Designing a minibinder against a gliding motility-associated protein

The surface our binder covers is a set of beta strands rich in phenylalanine, bordered by loops carrying charged residues and a tryptophan. It belongs to a gliding motility-associated C-terminal domain-containing protein from Bacteroidota.

Here is the target, possibly one domain of that protein: EGEAEGCTEISFRTQGGADIGKTQYGFSPNGDGIRDFWEIEGIENYPENSVSVFNRWGDLVFQVEGYDNRSRVFTGEANKLTGLGGGRLPSGTYFFRIHTGHGNSSREVKGFVVLKR

And here is the 93-residue starting binder: QQREMSPEFMRFLMDMMRDIFRQMRRFGVPISRGFEPDYDDDFYFEARRMYWDKNDNLVMVRRDKNGNYFRFRLNPEKGRLTVSRISKKEYEQ

Co-folded model of the target and the binder:
């Protein structure tokens, strides 16, 4: 171990955006009406989309076609978890992949979403 | 339940981190000199050295083309990334 001189600390926050491309999100499904589901900014411009969410080990825990910030949203409940048949996911960091378009217009965004209860 | 990440998921995370750093640079996020990743081409984290520590940091190690060794610790909940220079001995463990 060297001296502390080699240390750089960067603070970052979720950035707002008008289109998909944002890589860092958070939400708190605690029933208080604020950020109770994962809102994907700009997803409404891509109704033909595929959204996958993975836990910290890479297991697929949620997947939906046509994520719409309305009825087809991630609320912190799994729909693709083997062994448990779904259910409430614990607080923590989850990783997402958003796929939009097809053919030559295909686009993919990877990032993380922090679930806080 | 203790689990190890698959090599495929480690690559997913490495690609994600590379893209996050690219975005940080493009939007003027300050990074101290000498500790930022080299973006020349094969910017790469060593996949076999990626793990979650007890404080929920995603830990990665990297060597640059000049022979300097680094440890990255990402805490997504706190919105914090720490980059430290480490010894070759630490890197090889």
């Amino acid at each position: 171990e060297g001296e502390a001189e080699g240390c750089t600390e960067i603070s970052f926050r979720t950035q707002g955006g008008a289109d998909i491309g944002k890589t860092q999100y958070g939400f708190s499904p605690n029933g208080d009406g604020i950020r109770d589901f994962w809102e994907i900014e700009g997803i409404e411009n891509y109704p033909e989309n595929s959204v996958s969410v993975f836990n910290r080990w890479g297991d697929l825990v949620f997947q939906v076609e046509g994520y719409d910030n309305r009825s087809r949203v991630f609320t912190g409940e799994a729909n693709k978890l083997t062994g448990l048949g779904g259910g409430r996911l614990p607080s923590g960091t989850y990783f997402f992949r958003i796929h939009t378009g097809h053919g030559n217009s295909s686009r993919e965004v990877k990032g993380f979403v922090v679930l806080k209860r | 339940q203790q689990r190890e990440m698959s090599p495929e998921f480690m690559r997913f995370l490495m690609d994600m981190m590379r893209d996050i750093f690219r975005q940080m640079r493009r939007f003027g996020v300050p990074i101290s000199r000498g500790f930022e990743p080299d973006y020349d081409d094969d910017f790469y984290f060593e996949a076999r050295r990626m793990y979650w520590d007890k404080n929920d940091n995603l830990v990665m190690v990297r060597r640059d083309k000049n022979g300097n060794y680094f440890r990255f610790r990402l805490n997504p909940e706190k919105g914090r990334l720490t980059v430290s220079r480490i010894s070759k001995k630490e890197y090889e463990q």

The binder's first helix lies across target Phe95 and Phe112, while its fourth strand pairs with the target backbone around Ile10. Every structure and outcome here is computed, not measured. Each round mutates the best design so far, which we call the template.

We begin with E4D+L13M+M16S+W52I. Binder Leu13, Met16 and Trp52 all touch target Phe95, Trp52 also hydrogen-bonds to the backbone of target Arg56, and Glu4 has no steady partner. The predicted verdict is strongly destabilizing for binding. No reliable pose emerges, perhaps because so much packing around Phe95 changes at once.

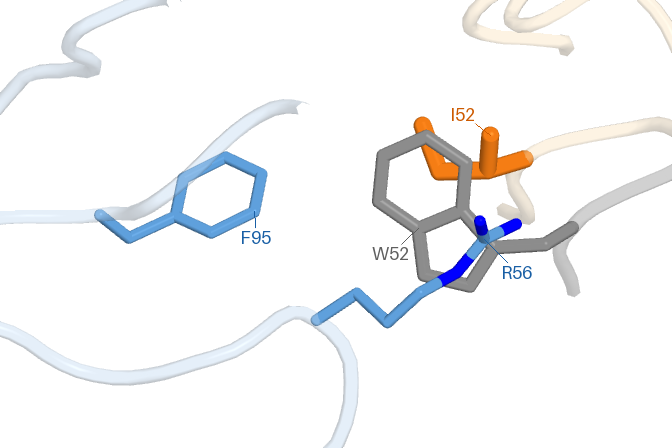
W52I is overlaid on the template's pose by target Arg56 and Phe95, with the old side chain gray, the new orange and target residues blue. The close-ups each come from a single predicted structure, whose polar contacts are dashed; only those that persist from model to model count as bonds in the text.

Round two is S32H+G79M. Binder Ser32, in a loop, touches target Thr8, and Gly79, in the fourth strand, pairs with target Phe12's backbone. In the model this neither helps nor hurts binding, so the template stays. Both contacts go, but Met79 reaches target Gln24, which may compensate.

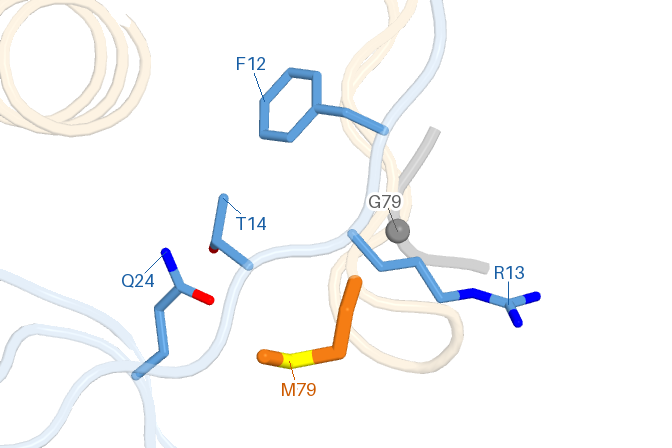
G79M appears with target Phe12, Arg13, Thr14 and Gln24.

Next comes F12A+L74Q+G79Q+E90F. The binder's own Phe12, on the helix, lies against target Phe95, Phe96, Arg97 and Lys110. Binder Leu74 and Gly79 meet target Phe12, and Glu90 has no steady contact. The modelled variant is seemingly a far weaker binder, with no dependable pose. Lost hydrophobic bulk is a plausible cause.

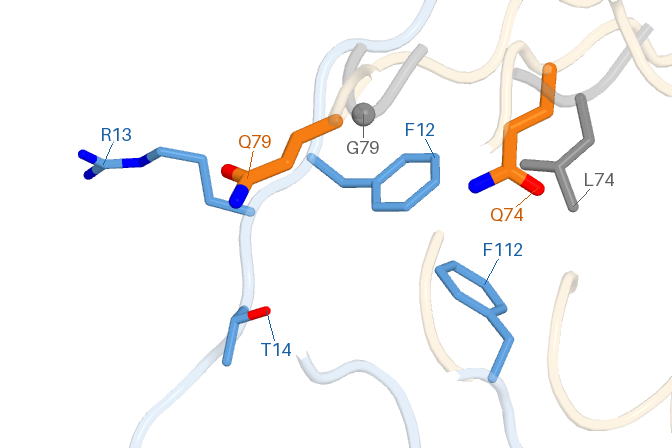
G79Q+L74Q is overlaid on the template's pose near target Phe12 and Phe112.

Round four is F9Y+S84G. On the helix, binder Phe9 nestles against target Arg56, Trp57, Gly58 and Phe95, while Ser84 only grazes the target. We expect this variant to lose affinity. Tyr9 hydrogen-bonds to target Asn55's backbone but leaves Phe95, suggesting that the bond does not repay the lost aromatic packing.

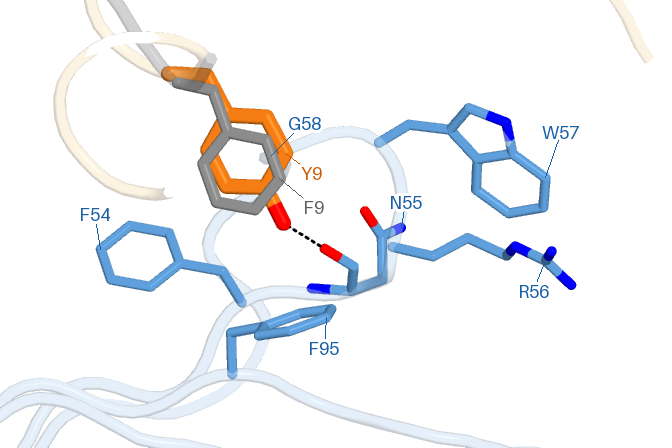
F9Y appears with target Asn55, Arg56, Trp57 and Phe95.

Now F12D+W52S replaces two binder aromatics that touch target Phe95. Interaction is predicted to be heavily disfavoured, and the binder cannot be placed with confidence. Small polar side chains probably cannot cover that ring.

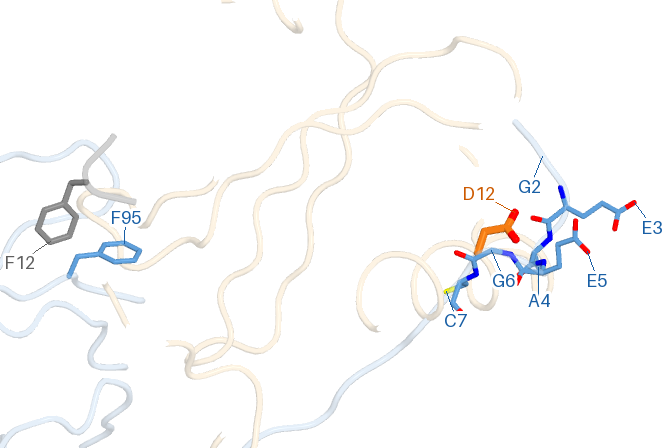
F12D is overlaid on the template's pose, with target Gly2 through Cys7 and Phe95.

Round six is I20A+D53Y. Binder Ile20, on the helix, touches target Phe112, and Asp53 has no steady partner. Per the model, binding moves downward. The pose shifts and neither new residue holds a contact, so alanine may be too short to reach Phe112.

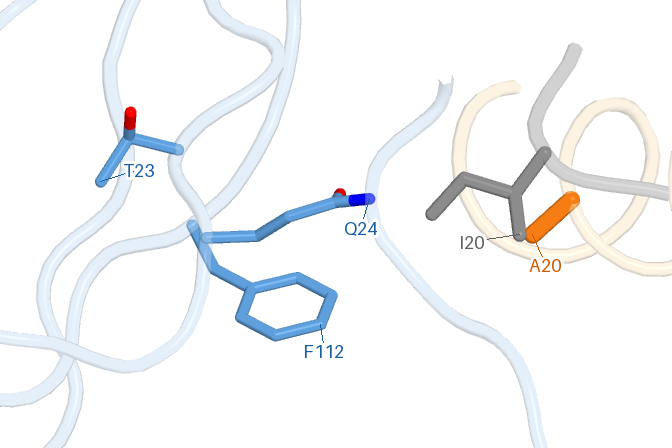
I20A appears with target Thr23, Gln24 and Phe112.

In M5E+F9Q, binder Met5 only brushes target Arg56, whereas Phe9 sits between that loop and target Phe95. The computed verdict is severely destabilizing for binding. There is no trustworthy pose to inspect, but losing the Phe9 ring is the likelier cause.

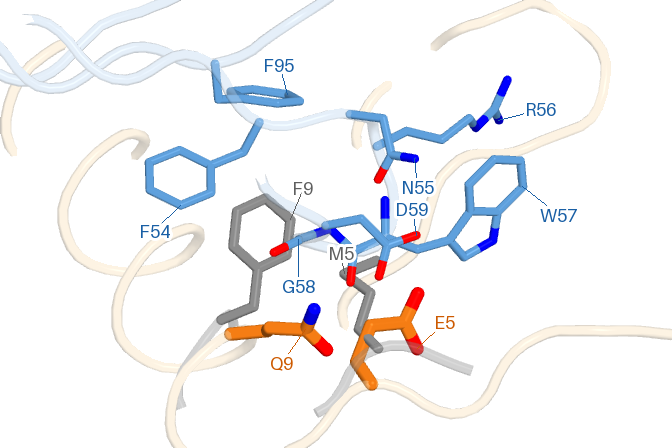
F9Q+M5E is overlaid on the template's pose near target Arg56, Trp57 and Phe95.

Round eight is R3N+F12L+M16I+P76V. Binder Arg3 forms a salt bridge with target Asp59, Phe12 and Met16 share target Phe95, and Pro76 touches target Thr93 and Phe112. The combination hurts predicted binding. Val76 keeps its contacts, but the bridge disappears and both Leu12 and Ile16 miss Phe95, perhaps because branched side chains lack the reach.

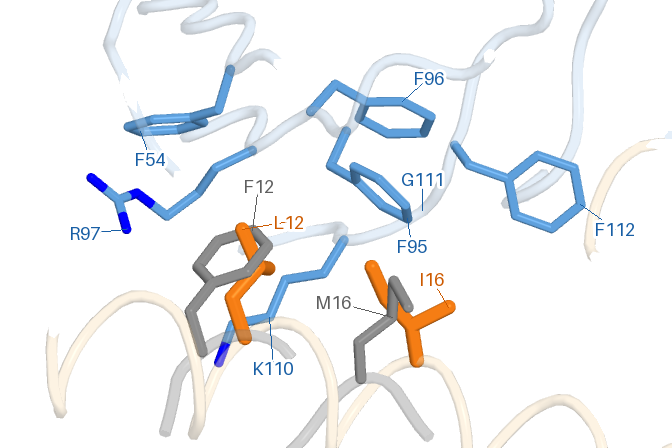
F12L+M16I appears with target Phe54, Phe95, Lys110 and Phe112.

F12E+S84M again changes the binder ring beside target Phe95, along with the peripheral Ser84. As modelled, this looks like a much weaker binder. Glu12 forms salt bridges with target Arg97 and Lys110, but the pose shifts and packing is lost elsewhere. Complementary charge apparently cannot replace the ring.

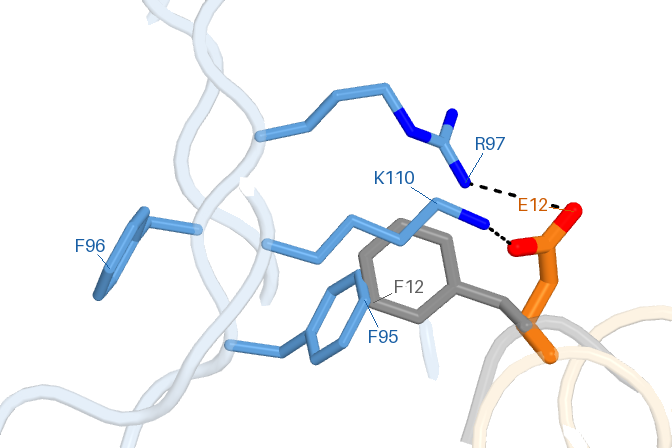
F12E appears with target Phe95, Phe96, Arg97 and Lys110.

Round ten is L13V+V29R+G79R+R80I. Binder Leu13 touches target Phe95, Val29 has no steady contact, Gly79 pairs with target Phe12, and Arg80 forms a salt bridge with target Glu9. The variant is predicted to gain affinity, and all four mutations enter the template. Arg79 keeps the backbone bond, lies against target Phe12 and Gln24, and hydrogen-bonds to target Thr14. Ile80 still touches Glu9, while Val13 and Arg29 hold no contacts. Arginine's reach and polar tip at 79 may help, but no mutation is isolated.

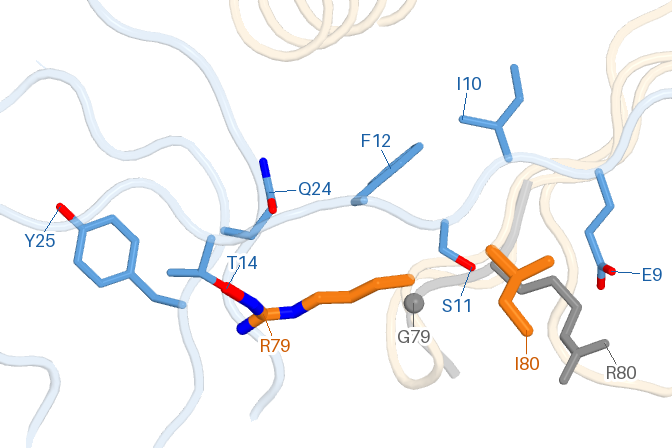
G79R+R80I appears with target Glu9, Phe12, Thr14 and Gln24.

Then we have Q23A+F27Y+R33Q+I80V. Binder Gln23 hydrogen-bonds to target Gln15, Gly21 and Thr23. Binder Phe27 and Arg33 skim the surface, and Ile80 touches target Glu9. Interaction is computed to be disfavoured. Val80 retains its contact, but the bonds from position 23 vanish and binder Met16 leaves target Phe112. The contacts do not settle which change matters.

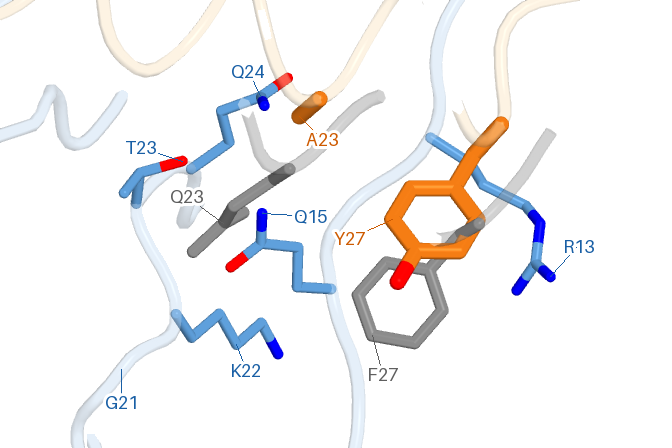
Q23A+F27Y appears with target Arg13, Gln15, Gly21 and Thr23.

Round twelve is I20M+Q23E. Binder Ile20 now touches target Phe12 and Phe112, and Gln23 makes those same hydrogen bonds. Modelled binding moves upward, and this becomes the template. Met20 spans target Thr14 and Phe112, while Glu23 has no steady partner, so those bonds seem dispensable. The pose shifts, and the fourth strand slides two residues along the target, pairing binder Arg79 with Thr14. Flexible methionine may suit this arrangement, though either mutation could be responsible.

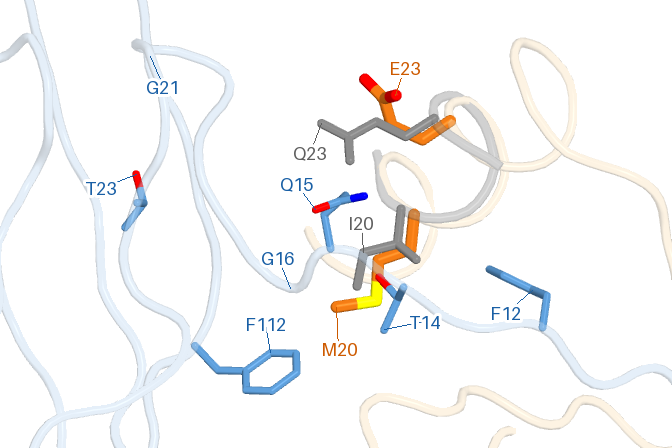
I20M+Q23E appears with target Phe12, Thr14, Gln15 and Phe112.

R3N+F9A+F12L+M16R changes the binder's bridge to target Asp59 and three helix residues around target Phe95. The prediction is strongly destabilizing for binding. No convincing pose remains, plausibly because two rings are gone and a charge faces a hydrophobic patch.

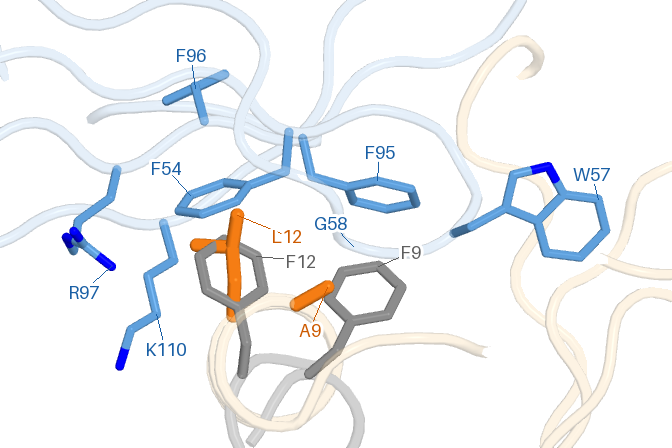
F12L+F9A is overlaid on the template's pose near target Trp57, Phe95 and Lys110.

Round fourteen is V13L+M20I+I80R+V83I. Binder Val13 and Ile80 make little contact, Met20 touches target Thr14 and Phe112, and Val83 pairs with target Ile10. This hurts computed binding. Leu13 and Arg80 recover their original contacts, but Ile20 misses Thr14 and the strand slips back to its earlier pairing, which may be less favourable.

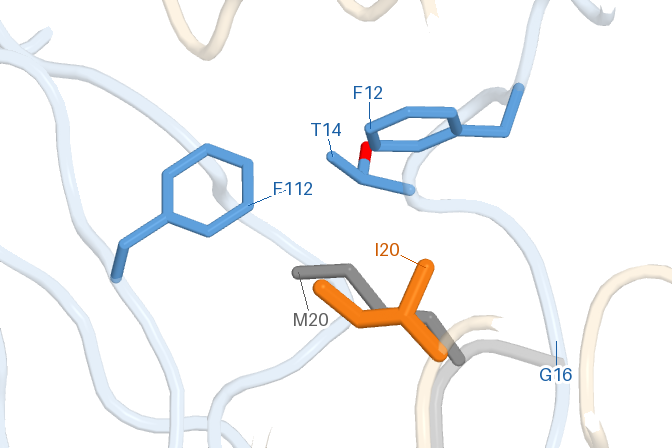
M20I appears with target Phe12, Thr14, Gly16 and Phe112.

Next is F12I+F21Y+S32M+L74I. Binder Phe12, Phe21 and Leu74 touch target Phe95, Phe12 and Phe112 respectively, and Ser32 is marginal. The model suggests a far weaker binder. Ile74 keeps its contact and Met32 gains some, but Ile12 trades Phe95 and Phe96 for target Phe54, and Tyr21 disengages. Lost aromatic packing probably outweighs the gains.

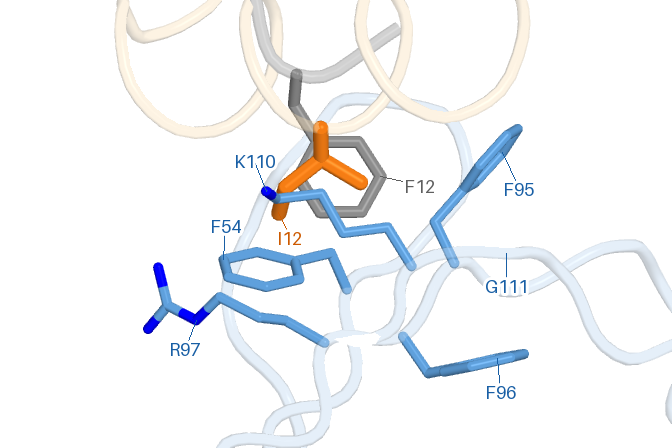
F12I appears with target Phe54, Phe95, Phe96 and Lys110.

Round sixteen, V13L+I80R, restores the starting residues at two binder positions that now hardly meet the target. The variant is expected to lose affinity. Leu13 regains target Phe95 and Arg80 its bridge to target Glu9, yet the strand slips back even with Met20 present. Val13, Ile80 or both may therefore act by favouring the newer pose.

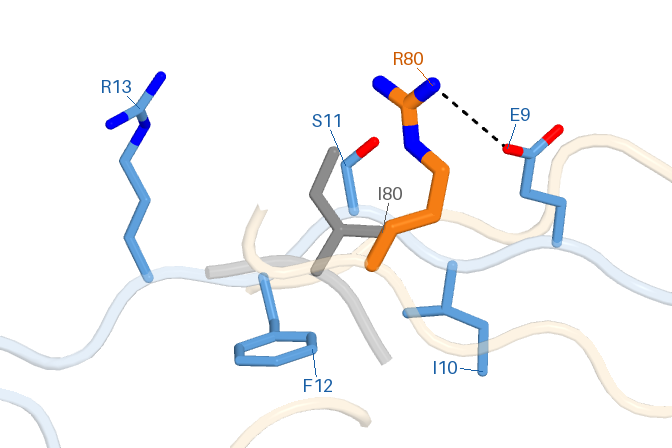
I80R appears with target Glu9 through Arg13.

The best design is thus the one from round twelve, carrying L13V+I20M+Q23E+V29R+G79R+R80I. It is predicted to bind far better than the start, with a confidently modelled interface.

Here is its sequence: QQREMSPEFMRFVMDMMRDMFREMRRFGRPISRGFEPDYDDDFYFEARRMYWDKNDNLVMVRRDKNGNYFRFRLNPEKRILTVSRISKKEYEQ

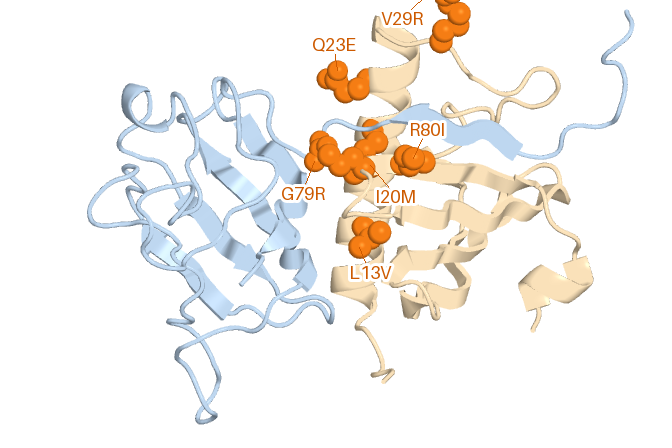
The whole complex shows the target pale blue and the binder pale orange, with side chains changed from the start as orange spheres.

So what does this target want? The predictions favour large hydrophobic side chains around target Phe95: binder Phe9, Phe12, Met16 and Trp52. Every variant that alters this group fares worse, although none changes one residue alone. Beside it, they favour a long, flexible Met20 on target Phe112, and Phe21 on target Phe12. Salt bridges line the rim, from binder Arg3, Asp15, Asp56 and Glu77 to target Asp59, Lys110, Arg56 and Lys116 respectively.

They also favour a strand whose backbone pairs binder Arg79, Leu81, Val83 and Arg85 with target Thr14, Phe12, Ile10 and Thr8, with beta-branched Ile80 in that strand and Val13 on the helix. They discourage small, polar or branched replacements for the core rings, and any hydrogen bond or salt bridge bought at the cost of aromatic packing or that strand pairing.